# Side-chain changes in a minibinder for a phosphotransferase IIA domain

The target is the phosphotransferase system mannitol/fructose-specific IIA domain.

Target sequence: MGALSGYLEARDILLGVQATGKRELFEMIGKHMEVAHDVPADSVASSLQRRELAGSTALGRGVAIPHARVKELDRIRLVYARLAPALSFDTPDGMAVSDVVALMVPAPATQDHLDVLAHVASLFSDQDFRKALHACQDPIQVKEVFERWPC

Starting minibinder: LEKIKKEIANDLKEDKREFDIRFTKTKKMKALFTRWFLLVAKFDWLIDPDDEKLFKDILKEAKRILKEVKAMN

The predicted pose of the binder on its target:
Amino acid sequence: MGALSGYLEARDILLGVQATGKRELFEMIGKHMEVAHDVPADSVASSLQRRELAGSTALGRGVAIPHARVKELDRIRLVYARLAPALSFDTPDGMAVSDVVALMVPAPATQDHLDVLAHVASLFSDQDFRKALHACQDPIQVKEVFERWPC
Amino acid sequence: LEKIKKEIANDLKEDKREFDIRFTKTKKMKALFTRWFLLVAKFDWLIDPDDEKLFKDILKEAKRILKEVKAMN
Repeated sequence: MGALSGYLEARDILLGVQATGKRELFEMIGKHMEVAHDVPADSVASSLQRRELAGSTALGRGVAIPHARVKELDRIRLVYARLAPALSFDTPDGMAVSDVVALMVPAPATQDHLDVLAHVASLFSDQDFRKALHACQDPIQVKEVFERWPC
Repeated sequence: LEKIKKEIANDLKEDKREFDIRFTKTKKMKALFTRWFLLVAKFDWLIDPDDEKLFKDILKEAKRILKEVKAMN
């Protein structure tokens, strides 16, 4: 029913991301969150890293969904990062990750937050959805795909 | 309760490695992996040290998923 459009703004769509590893990627996401949303960069980066250390958030098929509680948040935030080049993420199918969807939620986390995570995982399990995203040339096109995709 | 939580975390970590190795084989395995992925998030985000019922429900589901994975051998 509900689209993810309320959680993903065009400024939160990062294309052509060049990170050398997971730690640098999370630091880049954190810096973005600080600039765009006034959330401390180190809080975001450390929360995502801590979750990743407890077990890879790679889903397979070139997708990872890093997720964390960030106490400074007042609402759910999504960041979509398309990596160029793709990164190793300790993936279950051996594929390098090119699509990263970071889900950050306020503390304490709730079942509603988990339902958002499940929805993201469902969308990225769909090969047609991934293909539509990869055809996009700019963040506005990416946001349109997220908004109009049938749930 | 803390001892039980550590045992569940260890079980999830060890069985996750075995699960990851087998992940790529079938559509059914991919669905099981997604269920596992979401269960780990639920454990991390919702587990309350004083909520014994939630803890037992998570453990029960984890064991069910792992049983299904092993049956596919």

Every structure and outcome here is computed, so treat each as a plausible prediction that no measurement has checked.

## Along the binder's second helix

Let's begin with A41L, which the calculation disfavors against our reference, the starting design. Ala41, on the binder's second helix, just grazes the target's His67, Leu114 and Leu117. With leucine there, the binder has no reliable placement, perhaps because the space is too tight for a larger side chain.

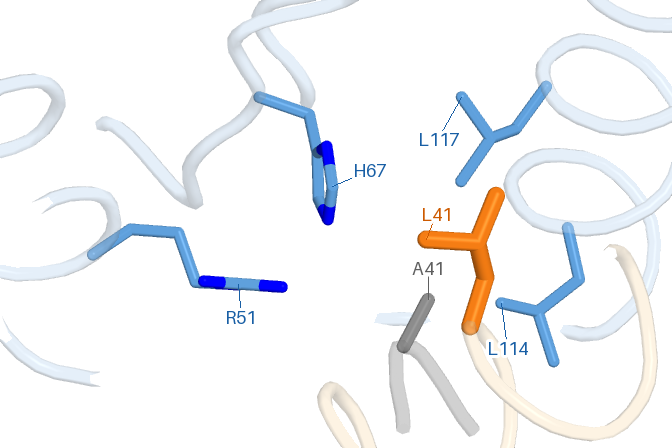
A41L is shown with the old side chain gray, the new one orange, and target Arg51, His67, Leu114 and Leu117 blue. Throughout, dashed lines are the polar contacts of just the one model drawn; the text counts only contacts that most of the models share.

With K16R+D44K, predicted affinity falls. Lys16, on the binder's first helix, has no lasting target contact, while its Asp44 brushes the target's Arg51 and Arg69. The variant's pose is uncertain. A lysine facing two arginines suggests charge repulsion, although we cannot separate the two changes.

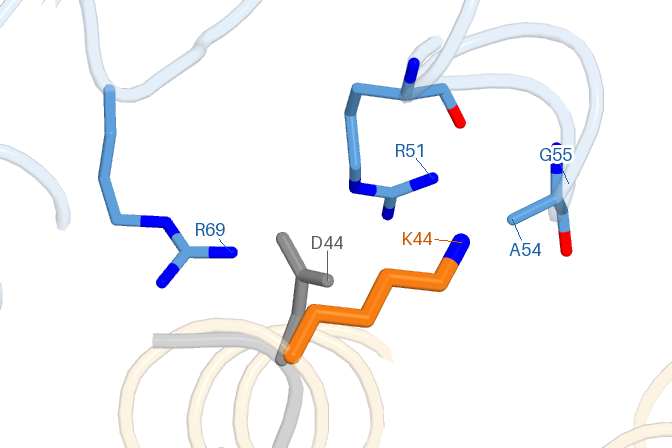
D44K is laid onto the reference pose, near target Arg51 and Arg69.

For A41T, the predicted effect is negative. Alanine's light contacts with target His67, Leu114 and Leu117 give way to an unresolved complex. Threonine is only modestly larger, but its branch may crowd the site, and it is generally less comfortable in a helix.

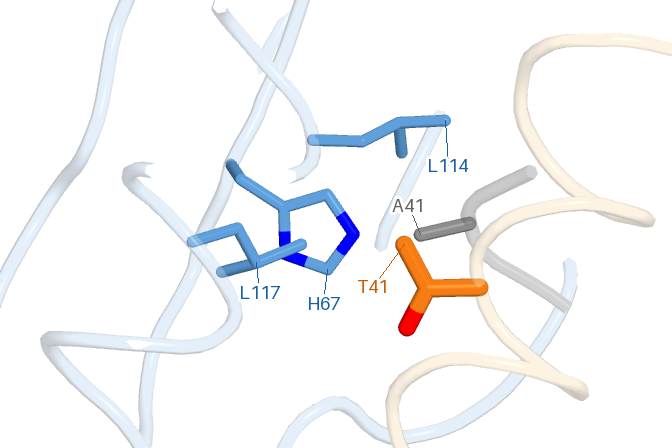
A41T appears beside target His67, Leu114 and Leu117.

The pair F33L+K42F is disfavored. In the reference, binder Phe33 rests against target Leu59 and Pro92, and binder Lys42 lies along target Leu114. The variant cannot be placed with confidence, so the cost could come from removing one ring, adding the other, or both.

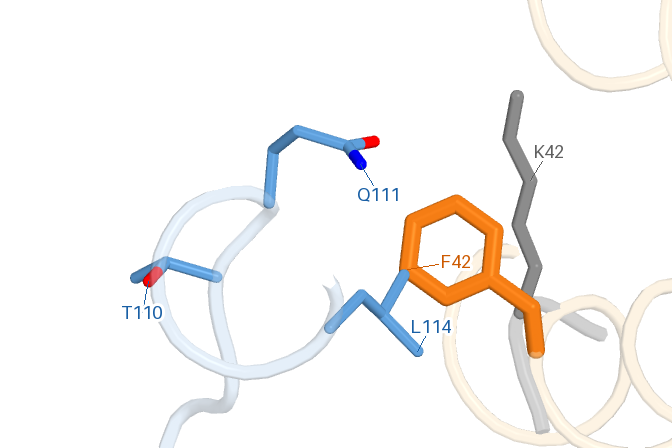
K42F is superimposed on the reference pose, with target Thr110, Gln111 and Leu114.

Next, L46V lowers predicted affinity. Binder Leu46 sits against the target's Thr110 and Leu114, and with valine no dependable pose emerges. A shorter side chain that branches near the backbone may reach that surface less well.

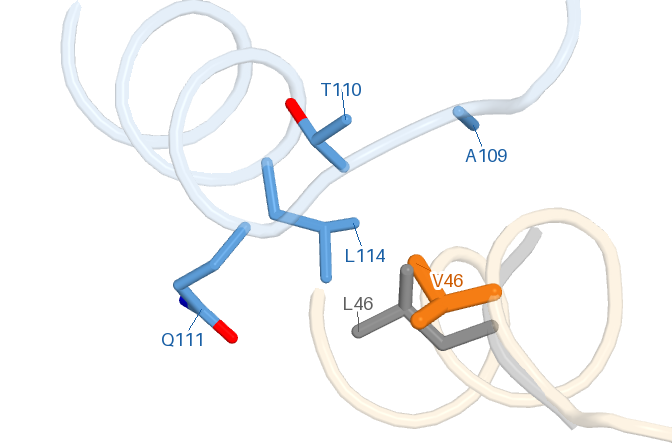
L46V is drawn with target Ala109, Thr110, Gln111 and Leu114.

The calculation disfavors T24W+A41W. Thr24, in a binder loop, has no regular partner, while Ala41 lies just within reach of target His67, Leu114 and Leu117. The binding mode becomes unclear. Crowding at position 41 would fit the earlier variants, though the loop change may contribute.

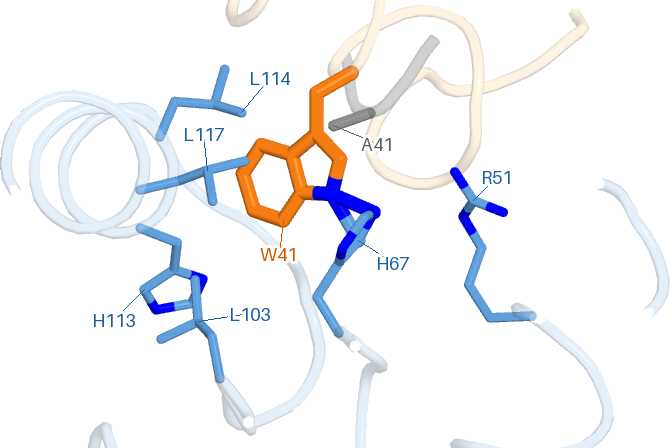
A41W is seen among target Arg51, His67, Leu103, His113, Leu114 and Leu117.

## Around the target's Leu59 and Pro92

Now take F33Y+T34L: predicted affinity rises sharply. Binder Tyr33 keeps phenylalanine's contacts with target Leu59 and Pro92. Binder Leu34 skims Leu59, as threonine did, and also reaches target Ala121. Farther away, binder Ile47 settles against target Thr110 and Leu114, while binder Trp45 leaves target Leu103 and binder Leu46 leaves Thr110.

Leucine's nonpolar surface and liking for helices may help, as may tyrosine's polar tip, but neither change is tested alone. We carry both forward as the new reference.

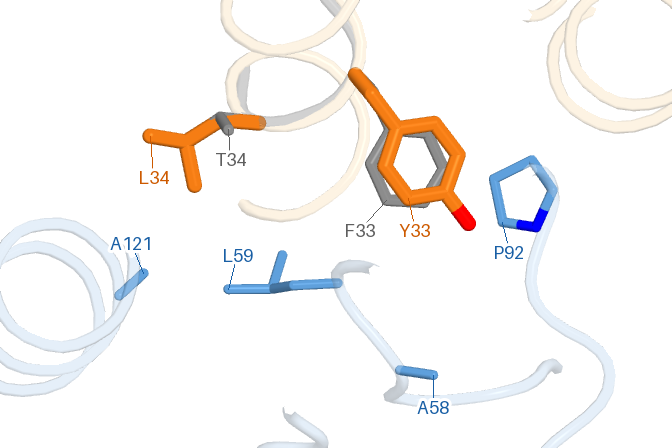
F33Y+T34L is shown against target Ala58, Leu59, Pro92 and Ala121.

F23L+L38K has a strongly negative predicted effect. The binder's loop residue Phe23 covers target Pro92 and Asp93, and its Leu38 meets target Leu117 and Ala118. No trustworthy pose remains after the changes. Putting a charge on that nonpolar patch is a plausible cost, and so is losing the ring.

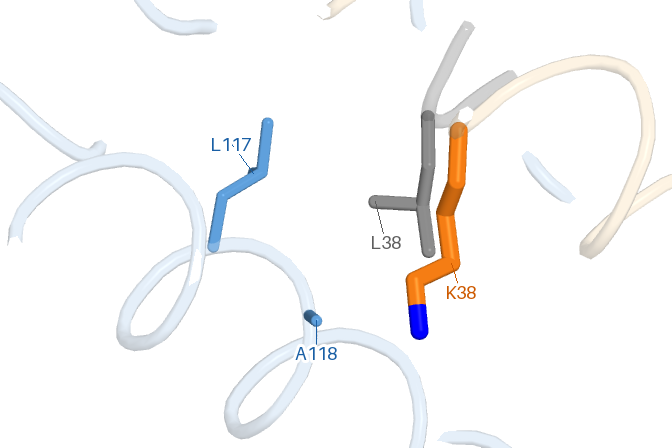
L38K is overlaid on the reference pose, beside target Leu117 and Ala118.

With Y33M, predicted affinity drops steeply. Tyrosine spans the target's Leu59 and Pro92, whereas methionine holds only Pro92. Binder Phe23 also comes away from target Pro92 and Asp93, and binder Lys30 from target Arg61. A rigid ring here seems to support the neighboring contacts as well as its own.

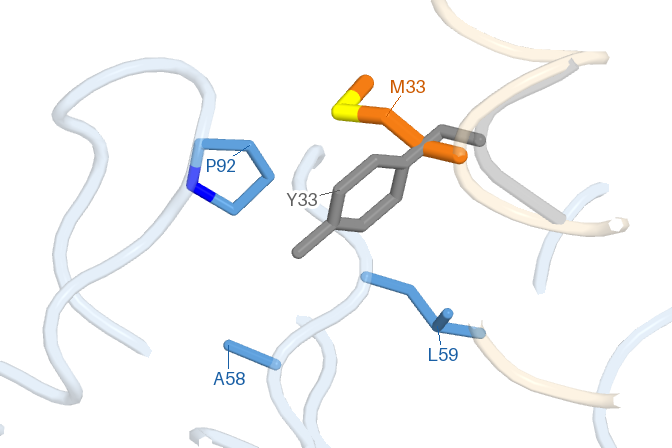
Y33M appears with target Ala58, Leu59 and Pro92.

F23I is disfavored by the calculation. Isoleucine still meets target Pro92 and Asp93, which also pick up binder Asp20 and Thr24, respectively, and binder Tyr33 gains a hydrogen bond to the backbone of target Ala58. However, binder Ile47 loses target Thr110 and Leu114. This mixed exchange does not clearly explain the result.

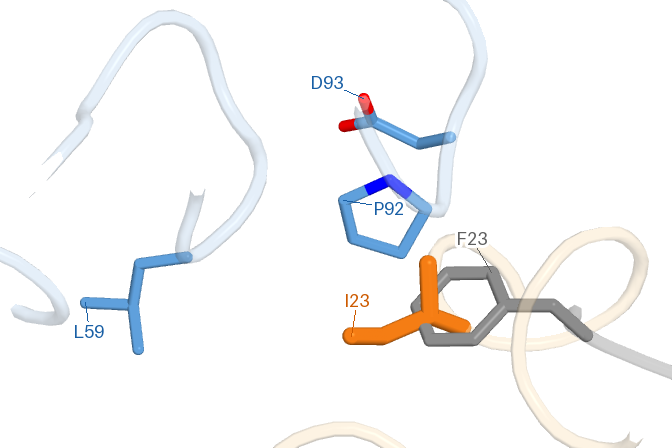
F23I is drawn beside target Leu59, Pro92 and Asp93.

For I8V+K25P, the predicted effect is negative. Binder position 8 has no steady partner with either side chain, but proline gives up Lys25's contact with target Asp93. Binder Phe23 loses target Pro92 and binder Lys30 loses target Arg61, although the hydrogen bond from Tyr33 to target Ala58 appears here too. Proline may reshape the loop, or valine may disturb the binder's first helix.

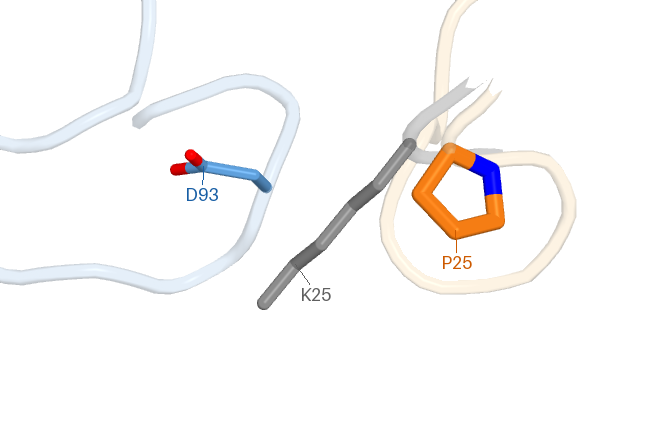
K25P is shown next to target Asp93.

K30Y raises predicted affinity. Binder Lys30 lies against the target's Arg61, bringing two positive charges together. Tyrosine instead fits against target Gly60, Arg61 and Asp93, and forms a hydrogen bond to Asp93. The gain probably combines relief of repulsion with a better fit to these loops. Tyr30 joins the reference.

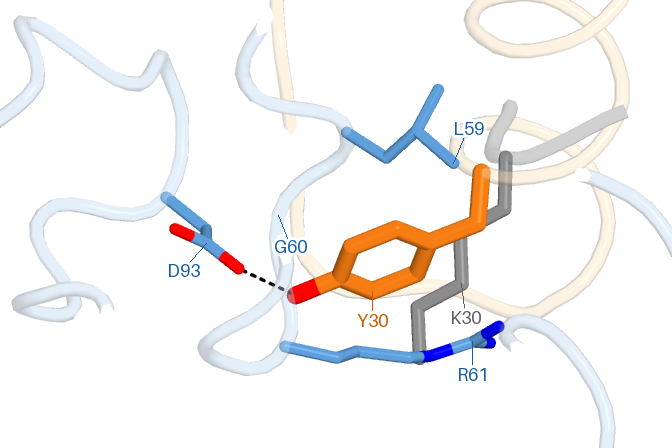
K30Y is seen with target Leu59, Gly60, Arg61 and Asp93.

## The His67 surface and its flanking loops

The calculation strongly disfavors F23I+A41Y. The changes replace the binder's ring on target Pro92 and Asp93 and its methyl group near target His67, Leu114 and Leu117, leaving the pose undetermined. F23I is already unfavorable alone, and tyrosine at position 41 probably adds crowding.

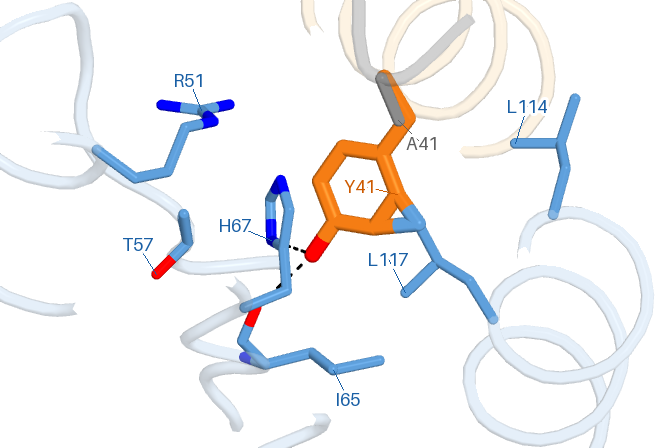
A41Y appears among target Arg51, Thr57, Ile65, His67, Leu114 and Leu117.

With P49R, the predicted effect is positive. Pro49, in the loop after the binder's second helix, makes no consistent contact, while arginine lightly meets target Ala109, Thr110 and Gln111. Binder Leu34 now sits firmly on target Ala121, and binder Asp44 forms a salt bridge with target Arg69. Since arginine's own contacts are faint, the benefit may be partly indirect, through a loop freed of proline's constraint. This variant becomes the reference.

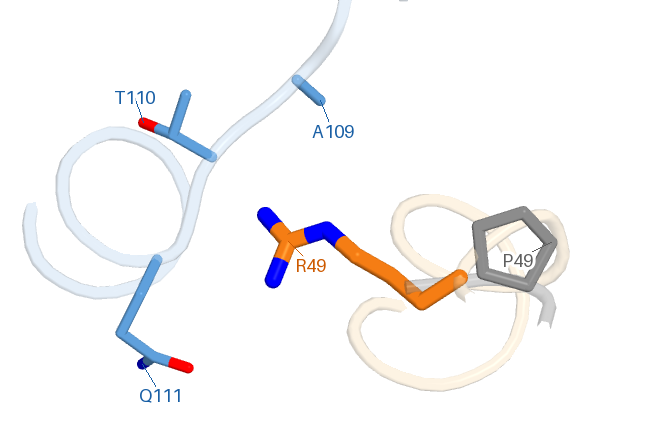
P49R is drawn near target Ala109, Thr110 and Gln111.

F37Y leaves predicted affinity about the same. Binder Phe37 nestles among target Thr57, Leu59, His67 and Leu117. Tyrosine keeps all but Leu117 and adds hydrogen bonds to the backbone of target Thr57 and Ile65, while binder Leu34 slips off Leu59. The new bonds may only repay the lost packing and the cost of taking a hydroxyl out of water. The reference keeps Phe37.

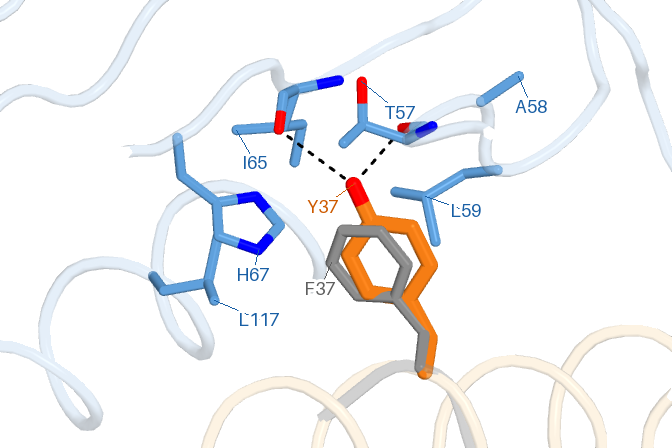
F37Y is shown with target Thr57, Leu59, Ile65, His67 and Leu117.

Y30K+Y33F brings a large fall in predicted affinity. Lysine retains none of Tyr30's contacts with target Gly60, Arg61 and Asp93, and Phe33 holds target Leu59 but not Pro92. Binder Lys25 also loses Asp93. Target Arg69 trades binder Asp44 for Asp48 as its salt-bridge partner, binder Trp45 regains target Leu103, and binder Arg49 hydrogen-bonds to the backbone of target Ala109.

Those gains apparently do not compensate. The earlier K30Y result suggests that position 30 accounts for some of the fall, while the share of position 33 stays uncertain.

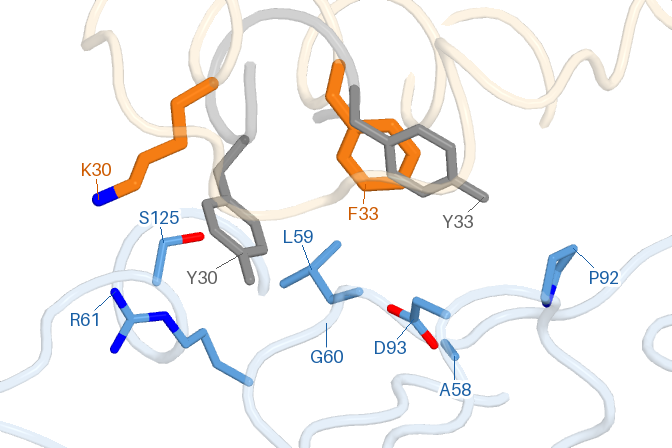
Y30K+Y33F appears with target Leu59, Gly60, Arg61, Pro92 and Asp93.

## The whole interface

The best design in the series carries K30Y+F33Y+T34L+P49R. The calculation favors it strongly over the start and models its interface with confidence.

Its sequence: LEKIKKEIANDLKEDKREFDIRFTKTKKMYALYLRWFLLVAKFDWLIDRDDEKLFKDILKEAKRILKEVKAMN

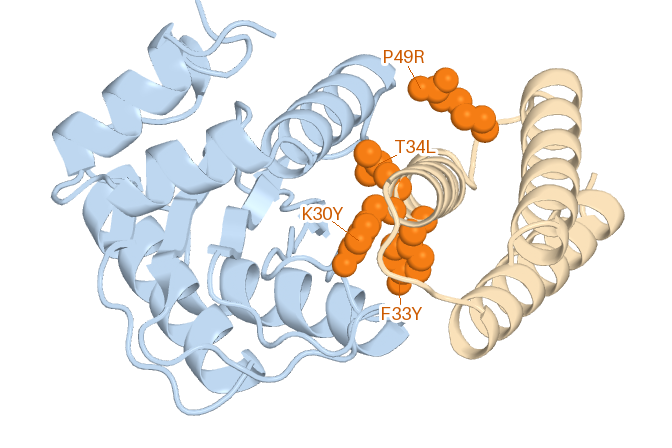
The whole complex is shown with the target pale blue, the binder pale orange, and side chains that differ from the start as orange spheres.

So what does this target want? Against its loops around Leu59, Arg61, Pro92 and Asp93, the predictions favor aromatic binder residues: Phe23, a hydrogen-bonding Tyr30, and Tyr33 paired with a nonpolar Leu34. At binder position 37, phenylalanine and tyrosine do about equally well.

Along the target's helix bearing Leu114, Leu117 and Ala118, the favored design presents leucines at binder positions 38 and 46, the long chain of Lys42, and a small Ala41. Binder Trp45 makes broad contact around target His67 and His113, though no variant tests it. At the edge, the predictions favor keeping acidic Asp44 opposite target Arg69, and arginine over proline at binder position 49.

They argue against enlarging binder Ala41, shortening Leu46, or replacing the rings at 23 and 33 with aliphatic side chains, and against a positive charge facing target Arg61. Lysine at binder position 38 or 44, proline at 25 and phenylalanine at 42 also look unpromising, though that evidence comes only from paired changes.